# Fitting a nanobody to a HEPN domain

How do you bind a surface where charge and grease sit side by side? Our target, a HEPN domain-containing protein from the Parcubacteria group, presents helices and an N-terminal loop that mix glutamates and lysines with phenylalanines and leucines. A binder has to cover the oily groups without leaving a buried charge unpartnered.

Here is the target: MSDKFLPKELVTEEWFKKAYDDELNAKSILKHKDGTPGGACFLAQQMAEKLFKAVLVFKEGRFPKIHNVVKLLKLIIKTDIDFKELEEEAVILNDFYITSRYPDDMQEFSWQDAEEAFDAAEKIKKFVFKKLKK

And here is the starting nanobody: QVQLVESGGGLVQAGGSLRLSCAASGFDGPAIAYYWYRQAPGKEREWVAAITLYLGIARYADSVKGRFTISRDNAKNTVYLQMNSLKPEDTAVYYCNVIVIQGGSGYTEYWGQGTQVTVSA

Modelled complex:
């Protein structure tokens, strides 16, 4: 009868759109060096936060007001153990997020740090898409 | 300003194929999903297919599963409906419908003007 998308599925798409914007901006900074490494790291963390919130909306119909990607991942693992594969990436991004919140730390990030953060976010994206497109 | 332009309709013999396009522009917010509907003469408009734009999930009405494929090209803001193994029963005006984020938690729908598909026996 109705194979239309549910409201929660549309909200899930909103979160993926928001994550996609962060991804594009981080890619641009990394490619052109036209921002800061800390800025790219922050966008990578934001991308992952939005991807995990999209998963929670997709599975549970709502998302928590939590910014810590490790905590978001722990909530997802409670209902889908396969997401334990992403624990290292979540820790990498969370450690950067904590460090980048203090004003005096932005100037100390390397472009290698930014590449590592972005690669972690990309792995999370690939895993999430594989899990949800089935 | 908001423009949804369907194209690719026409006359085709049963068993043939057509590819419909829906090109979109002018939205005050991002599109997140597209729908195809159709309306045959004297009948109610019915849903045909849908796709989410970022995750890429596609869904189909039972009457078209296995024959129609919906796809998107986000770079061109265009959605396609590949229609294979067409039957006279597929004869209809086909409408594109898009869901756009309207800030906050609301959505706006926009509709195209439609493109005629005629399948002869």
């Amino acid at each position: 009868m109705s194979d239309k998308f549910l409201p929660k599925e549309l909200v899930t798409e909103e979160w993926f759109k928001k994550a996609y914007d962060d991804e594009l901006n981080a890619k641009s900074i990394l490619k052109h060096k036209d921002g800061t490494p800390g800025g790219a790291c922050f966008l990578a963390q934001q991308m992952a936060e939005k991807l995990f919130k999209a998963v929670l909306v997709f599975k549970e119909g709502r998302f928590p007001k939590i910014h810590n990607v490790v905590k978001l991942l722990k909530l997802i693992i409670k209902t889908d153990i396969d997401f334990k594969e992403l624990e290292e990436e979540a820790v990498i991004l969370n450690d950067f997020y904590i460090t980048s919140r203090y004003p005096d730390d932005m100037q100390e990030f390397s472009w290698q740090d930014a590449e590592e953060a972005f690669d972690a976010a990309e792995k999370i994206k690939k895993f999430v898409f594989k899990k949800l497109k089935k | 300003q908001v423009q949804l332009v369907e194209s690719g309709g026409g006359l085709v013999q049963a068993g043939g194929s057509l590819r419909l396009s829906c090109a979109a522009s002018g939205f005050d917010g991002p599109a997140i999903a597209y729908y195809w509907y159709r309306q045959a003469p004297g009948k109610e408009r019915e849903w045909v297919a849908a796709i989410t734009l970022y995750l890429g999930i596609a869904r189909y009405a039972d009457s078209v599963k296995g024959r129609f494929t919906i796809s998107r090209d986000n770079a061109k803001n265009t959605v396609y409906l590949q229609m294979n193994s067409l039957k006279p029963e597929d004869t209809a005006v086909y409408y594109c419908n898009v869901i756009v984020i309207q800030g906050g938690s609301g959505y706006t729908e926009y509709w195209g003007q439609g493109t005629q598909v005629t399948v002869s026996a």

Numbering runs sequentially along each chain, without an antibody scheme. Every structure and outcome here comes from computation, and no affinity is measured.

At the outset, the binder's CDR2 hydrogen-bonds to target E13 through the backbone of residues 53 to 55, with side chains reaching the aromatic patch around F16. CDR3 meets target L10 and E14, while CDR1, CDR2 and the framework share the target's N-terminal loop. We compare each candidate with the baseline, the best design so far.

## CDR2 and the aromatic patch

Carrying P30->S and Y54->K, the complex appears far less stable than the baseline in the prediction. In the baseline, binder P30 rests against target K17, and Y54 lies across E13, F16, K17 and Y20. Lysine would replace that broad ring with a positive charge beside K17. This is a plausible cost, but the candidate has no reliable pose to confirm it.

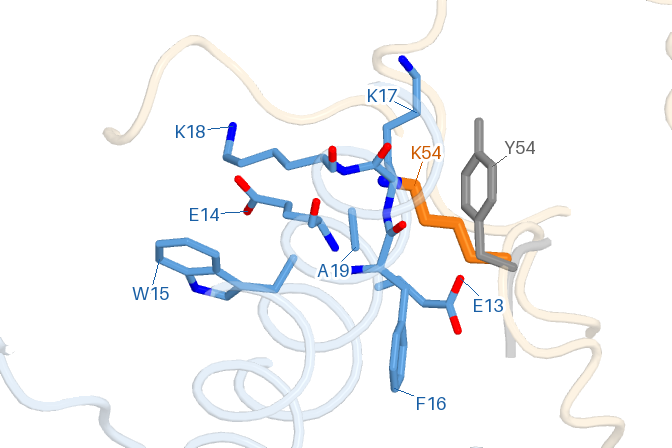
Y54->K laid onto the earlier pose near target E13, F16 and K17, with the old side chain gray, the new one orange and target residues blue. Each close-up shows one of several predicted models, with close polar atoms joined by dashes; the discussion ignores those that don't recur across predictions.

The Y35->W, L55->R, I99->L variant is predicted to lose much of its affinity. Binder Y35 normally covers target K4 and F5, I99 grazes L10, and L55 nestles among F16, F129, L132 and K133. Arginine seems ill suited to that largely oily pocket, though with three changes and an uncertain pose we cannot assign blame.

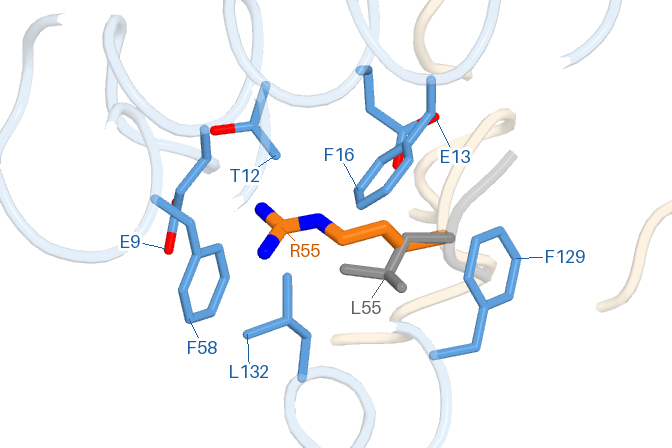
L55->R laid onto the earlier pose, among target F16, F58, F129 and L132.

Set I57->Y with Y107->H beside the baseline, and the predicted verdict is worse. Binder residue 57 leaves target F5 for F58 and K134, hydrogen-bonding to the backbone of L132. The smaller H107 keeps a hydrogen bond to E14 but gives up L10 and the bond to V11's backbone. The framework also loosens around target K4. Apparently the new contacts do not repay these losses.

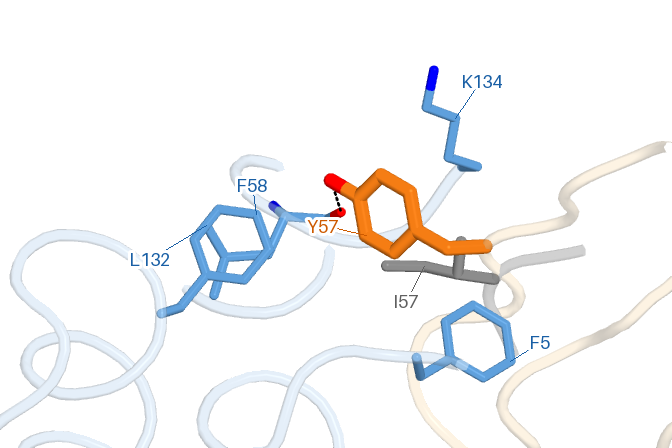
I57->Y with target F5, F58, L132 and K134.

Against the baseline, P30->E with L55->N likely loses on binding, and by a wide margin. Glutamate could in principle pair with target K17, but asparagine puts a short polar amide where leucine meets hydrophobic side chains. No dependable pose emerges, so the cost of that swap remains an inference.

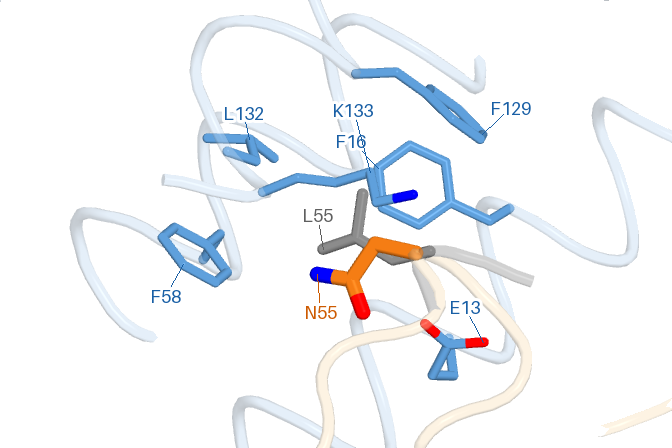
L55->N laid onto the earlier pose, near target F16, F129 and L132.

The sequence containing I32->F and I57->G is predicted to bind far more loosely. Binder I32 fits against target L10 and E13, where a ring might be crowded, and glycine removes the side chain that meets F5. Either could matter, and the model cannot place this candidate with confidence.

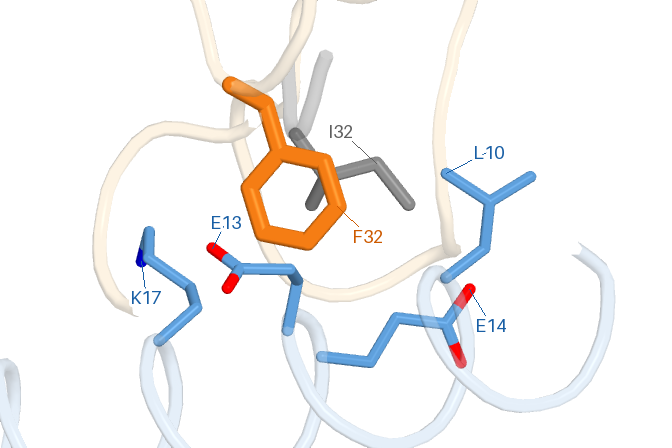
I32->F beside target L10, E13, E14 and K17.

If we apply I51->W and Y54->W, predicted binding goes down sharply. Binder I51 only brushes target F5, and this position usually points into the nanobody's core, where tryptophan may not fit. Position 54 stays aromatic but grows. Without a trustworthy pose, we cannot separate the two effects.

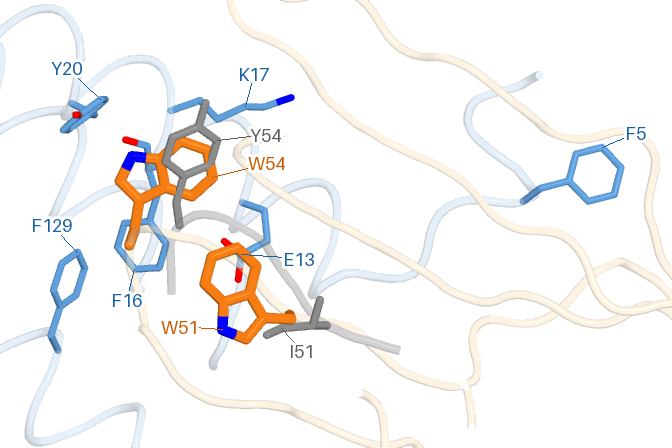
Y54->W and I51->W, with target F5, E13, F16, K17 and Y20.

## CDR1, CDR3 and the charged helix face

With G29->S, I101->L and Y107->R, the modelled complex appears more stable than the baseline. Binder Y107 offers target E14 a neutral hydrogen bond; arginine makes a salt bridge instead and still leans on L10, although the bond to V11 goes. L101 reaches K17 as well as E14, and S29 just brushes K17. Elsewhere, binder Y54 gains F129 and L55 gains F58, while P30, I32 and Y37 shed contacts. Charge pairing is an attractive explanation, but no change is isolated. All three enter the baseline.

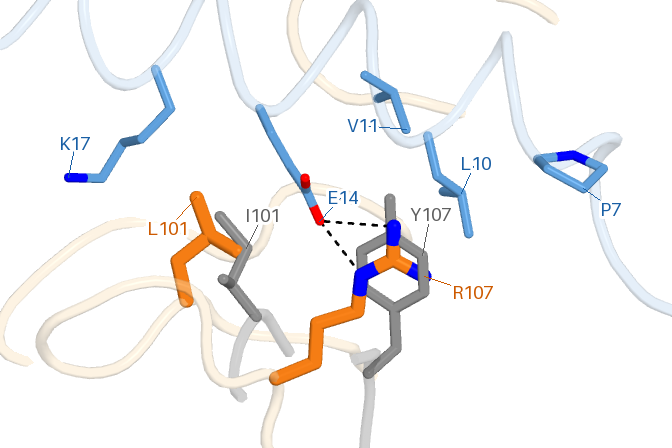
Y107->R and I101->L, with target L10, V11, E14 and K17.

The P30->G, T108->Q variant is expected to gain affinity. Binder P30 by now has no steady partner, and glycine merely skims target K17. Residue 108 makes no lasting contact before or after, and binder A33 loses F5. The contacts do not explain the gain; perhaps a more flexible CDR1 settles more easily. We carry both changes forward.

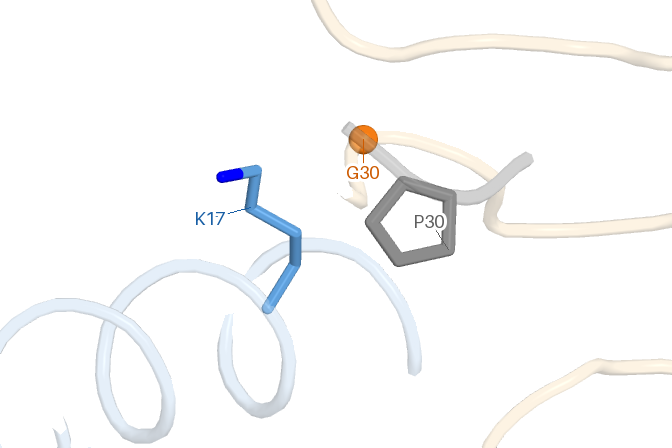
P30->G beside target K17.

For G30->E, I32->V and Y54->S, the prediction reads far worse than the baseline. Valine trims the binder side chain lying against target E13 and E14, and serine removes the ring that now stretches from Y20 to F129. The pose is unresolved, but any attraction between E30 and target K17 evidently fails to rescue the combination.

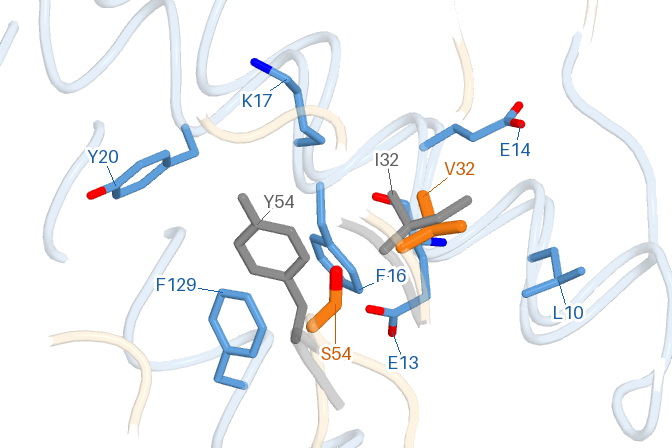
Y54->S and I32->V laid onto the earlier pose, near target E13, E14, F16 and Y20.

Against the baseline, G30->Y, I51->A and L53->N together likely tie on binding. Y30 settles against target K17, and A51 still brushes F5. Notice that N53 keeps the hydrogen bond to E13: it comes from the backbone, so it can survive a new side chain. Binder T52 and R59 add hydrogen bonds, to E13 and the K4 backbone respectively, without a net benefit. The baseline stays.

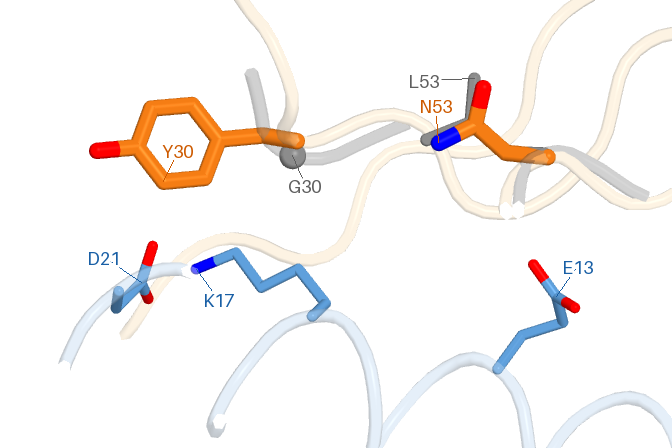
G30->Y and L53->N, with target E13, K17 and D21.

## Around target F5 and E13

The sequence containing Y54->R, R59->H and L101->S is predicted to bind much more loosely. It gives up the binder's ring at 54, the arginine that pairs with target E9, and the leucine against E14. Histidine is shorter and mostly neutral, a doubtful substitute in a salt bridge. No convincing pose is found, and any of these changes could contribute.

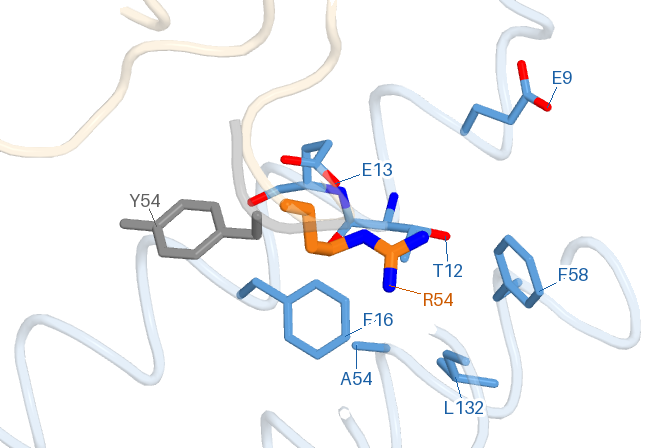
Y54->R laid onto the earlier pose, with target E9, E13, F16 and F58.

If we make A50->L and R107->L, computed binding falls steeply. L107 still touches target E14 but cannot pair with its charge, and it lets go of L10. Binder residue 50 grows yet loses F5, as do I57 and R59, which suggests that leucine disturbs a snug fit. Two parts of the interface suffer at once, so neither change takes all the blame.

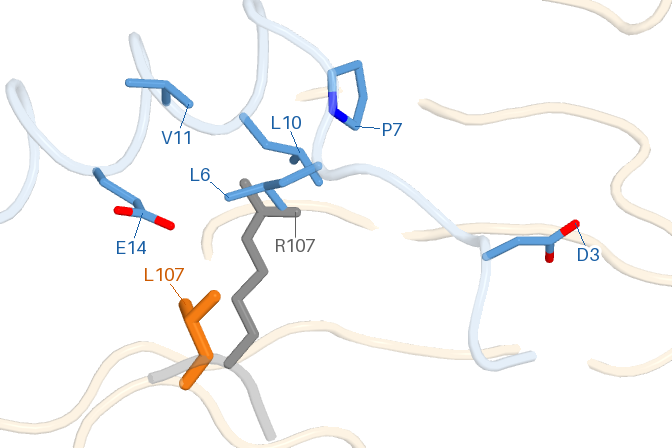
R107->L near target L10, V11 and E14.

Carrying T52->S and Y54->P, the predicted complex appears much less stable than the baseline. S52 keeps its contacts and adds a hydrogen bond to target E13. Proline, however, has no backbone NH to donate: residue 54 loses its bond to E13, and so does neighbouring L53. Contact with target Y20 disappears too. Disruption of this backbone grip is the likeliest explanation.

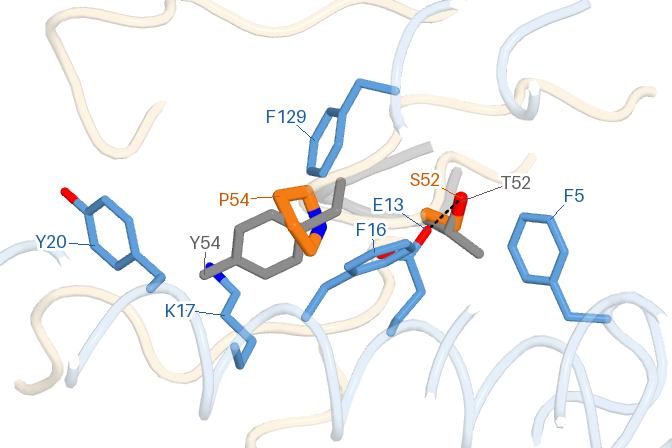
Y54->P and T52->S, with target F5, E13, F16 and Y20.

## The CDR loops and the target's two ends

The D28->T, E109->Y variant is expected to keep roughly the baseline's affinity. Binder residue 28 has no steady partner in either form, and residue 109 lies against target M1 as glutamate or tyrosine. Neither acid appears to supply an essential charge, and neither change is kept.

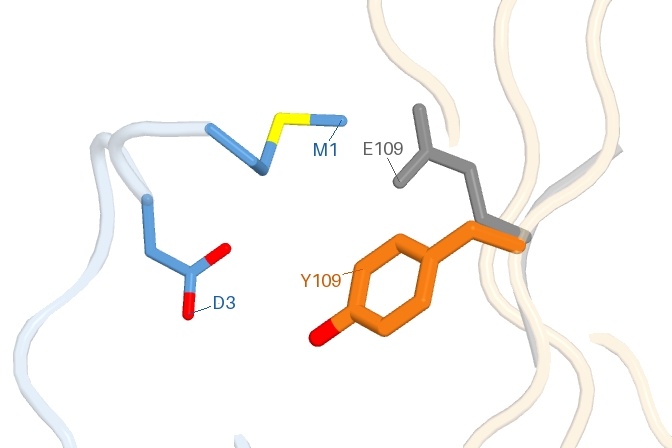
E109->Y beside target M1 and D3.

Compare D28->W, T52->V and L55->W with the baseline, and the computed result is worse. W28 stays clear of the target, and V52 preserves the contacts with F5 and E13. W55 keeps F16, F58 and its bond to E13, reaches E9 and T12, and hydrogen-bonds to the L132 backbone. But both it and binder Y54 lose F129, while Y35 loses F5. The larger ring may fit the pocket less well than leucine does.

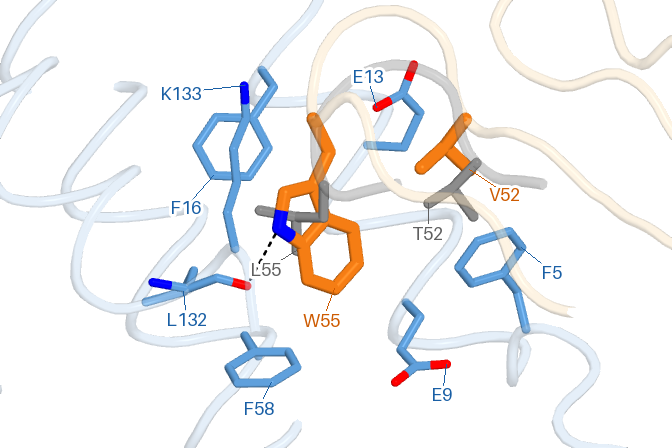
L55->W and T52->V, with target F5, E13, F16, F58 and L132.

Against the baseline, L53->V with G104->S likely ties on binding. Once again the binder's backbone at 53 holds target E13, and residue 104 has no regular partner. An unfavourable approach between binder R72 and target K133 disappears, with no evident reward. The baseline is unchanged.

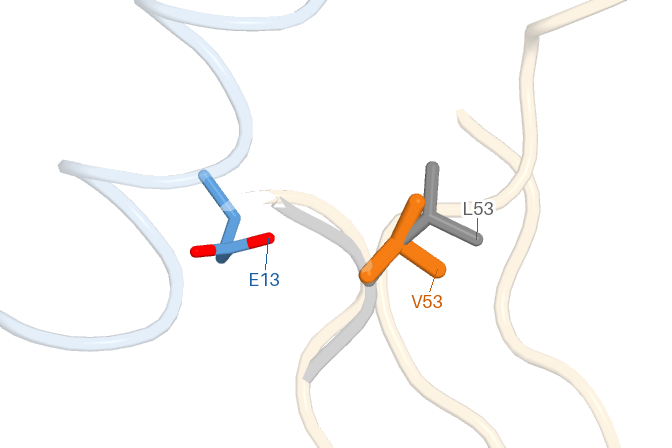
L53->V beside target E13.

The sequence containing Q102->L and E109->Y is predicted to bind about as tightly as the baseline. Binder residue 102 remains off the interface, and this time Y109 drifts away from target M1, suggesting that this contact matters little. We keep neither change.

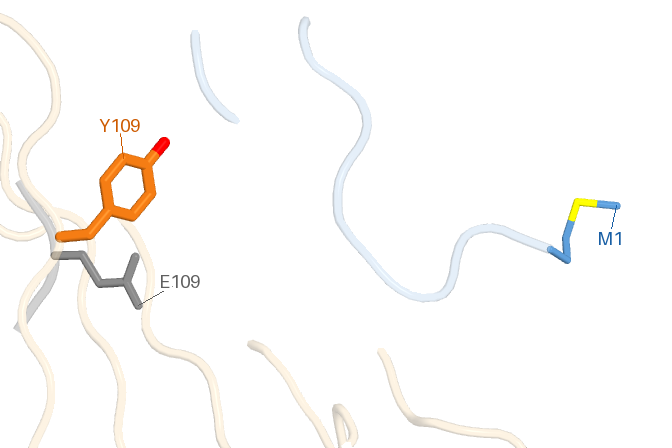
E109->Y with target M1.

## What this target asks of a binder

The best design carries G29->S, P30->G, I101->L, Y107->R and T108->Q. Its interface is modelled with confidence, and it is predicted to bind far better than the start.

Its sequence is: QVQLVESGGGLVQAGGSLRLSCAASGFDSGAIAYYWYRQAPGKEREWVAAITLYLGIARYADSVKGRFTISRDNAKNTVYLQMNSLKPEDTAVYYCNVIVLQGGSGRQEYWGQGTQVTVSA

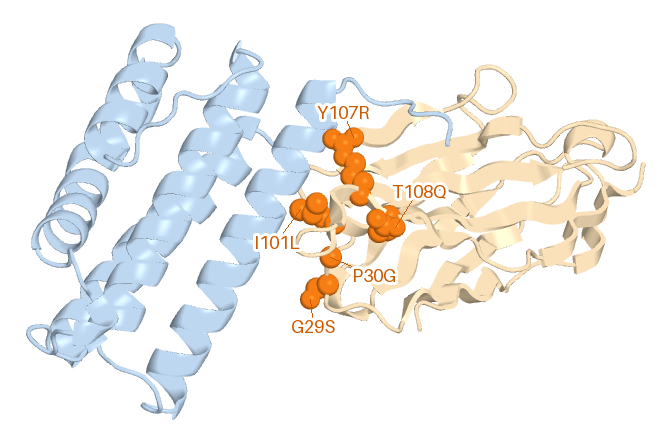
The whole final complex, with the target pale blue, the binder pale orange and side chains that differ from the start as orange spheres.

Remembering that the changes always come in groups, what do the predictions favor? They favor a CDR2 backbone that hydrogen-bonds to target E13 from positions 53 to 55. The side chain at 53 can be leucine, valine or asparagine. At 54 they favor tyrosine, spread over target F16, K17, Y20 and F129, and at 55 a leucine among F16, F58, F129 and L132. Every candidate that replaces either fares worse.

Around target F5, they favor retaining binder Y35, a small A50 and a hydrophobic I57. On the acidic face, they favor arginines at 59 and 107, paired with target E9 and E14, with aliphatic side chains at 32 and 101 alongside. Glycine or tyrosine can serve at 30, while 28, 102, 104 and 109 tolerate the changes tried in otherwise even candidates.

The predictions argue against proline in the backbone grip, polar or oversized side chains at 55, extra bulk at 50, and trading the arginines for neutral residues. Here, a new contact seems worth little if it displaces the ones that hold F5, E13 and the aromatic patch.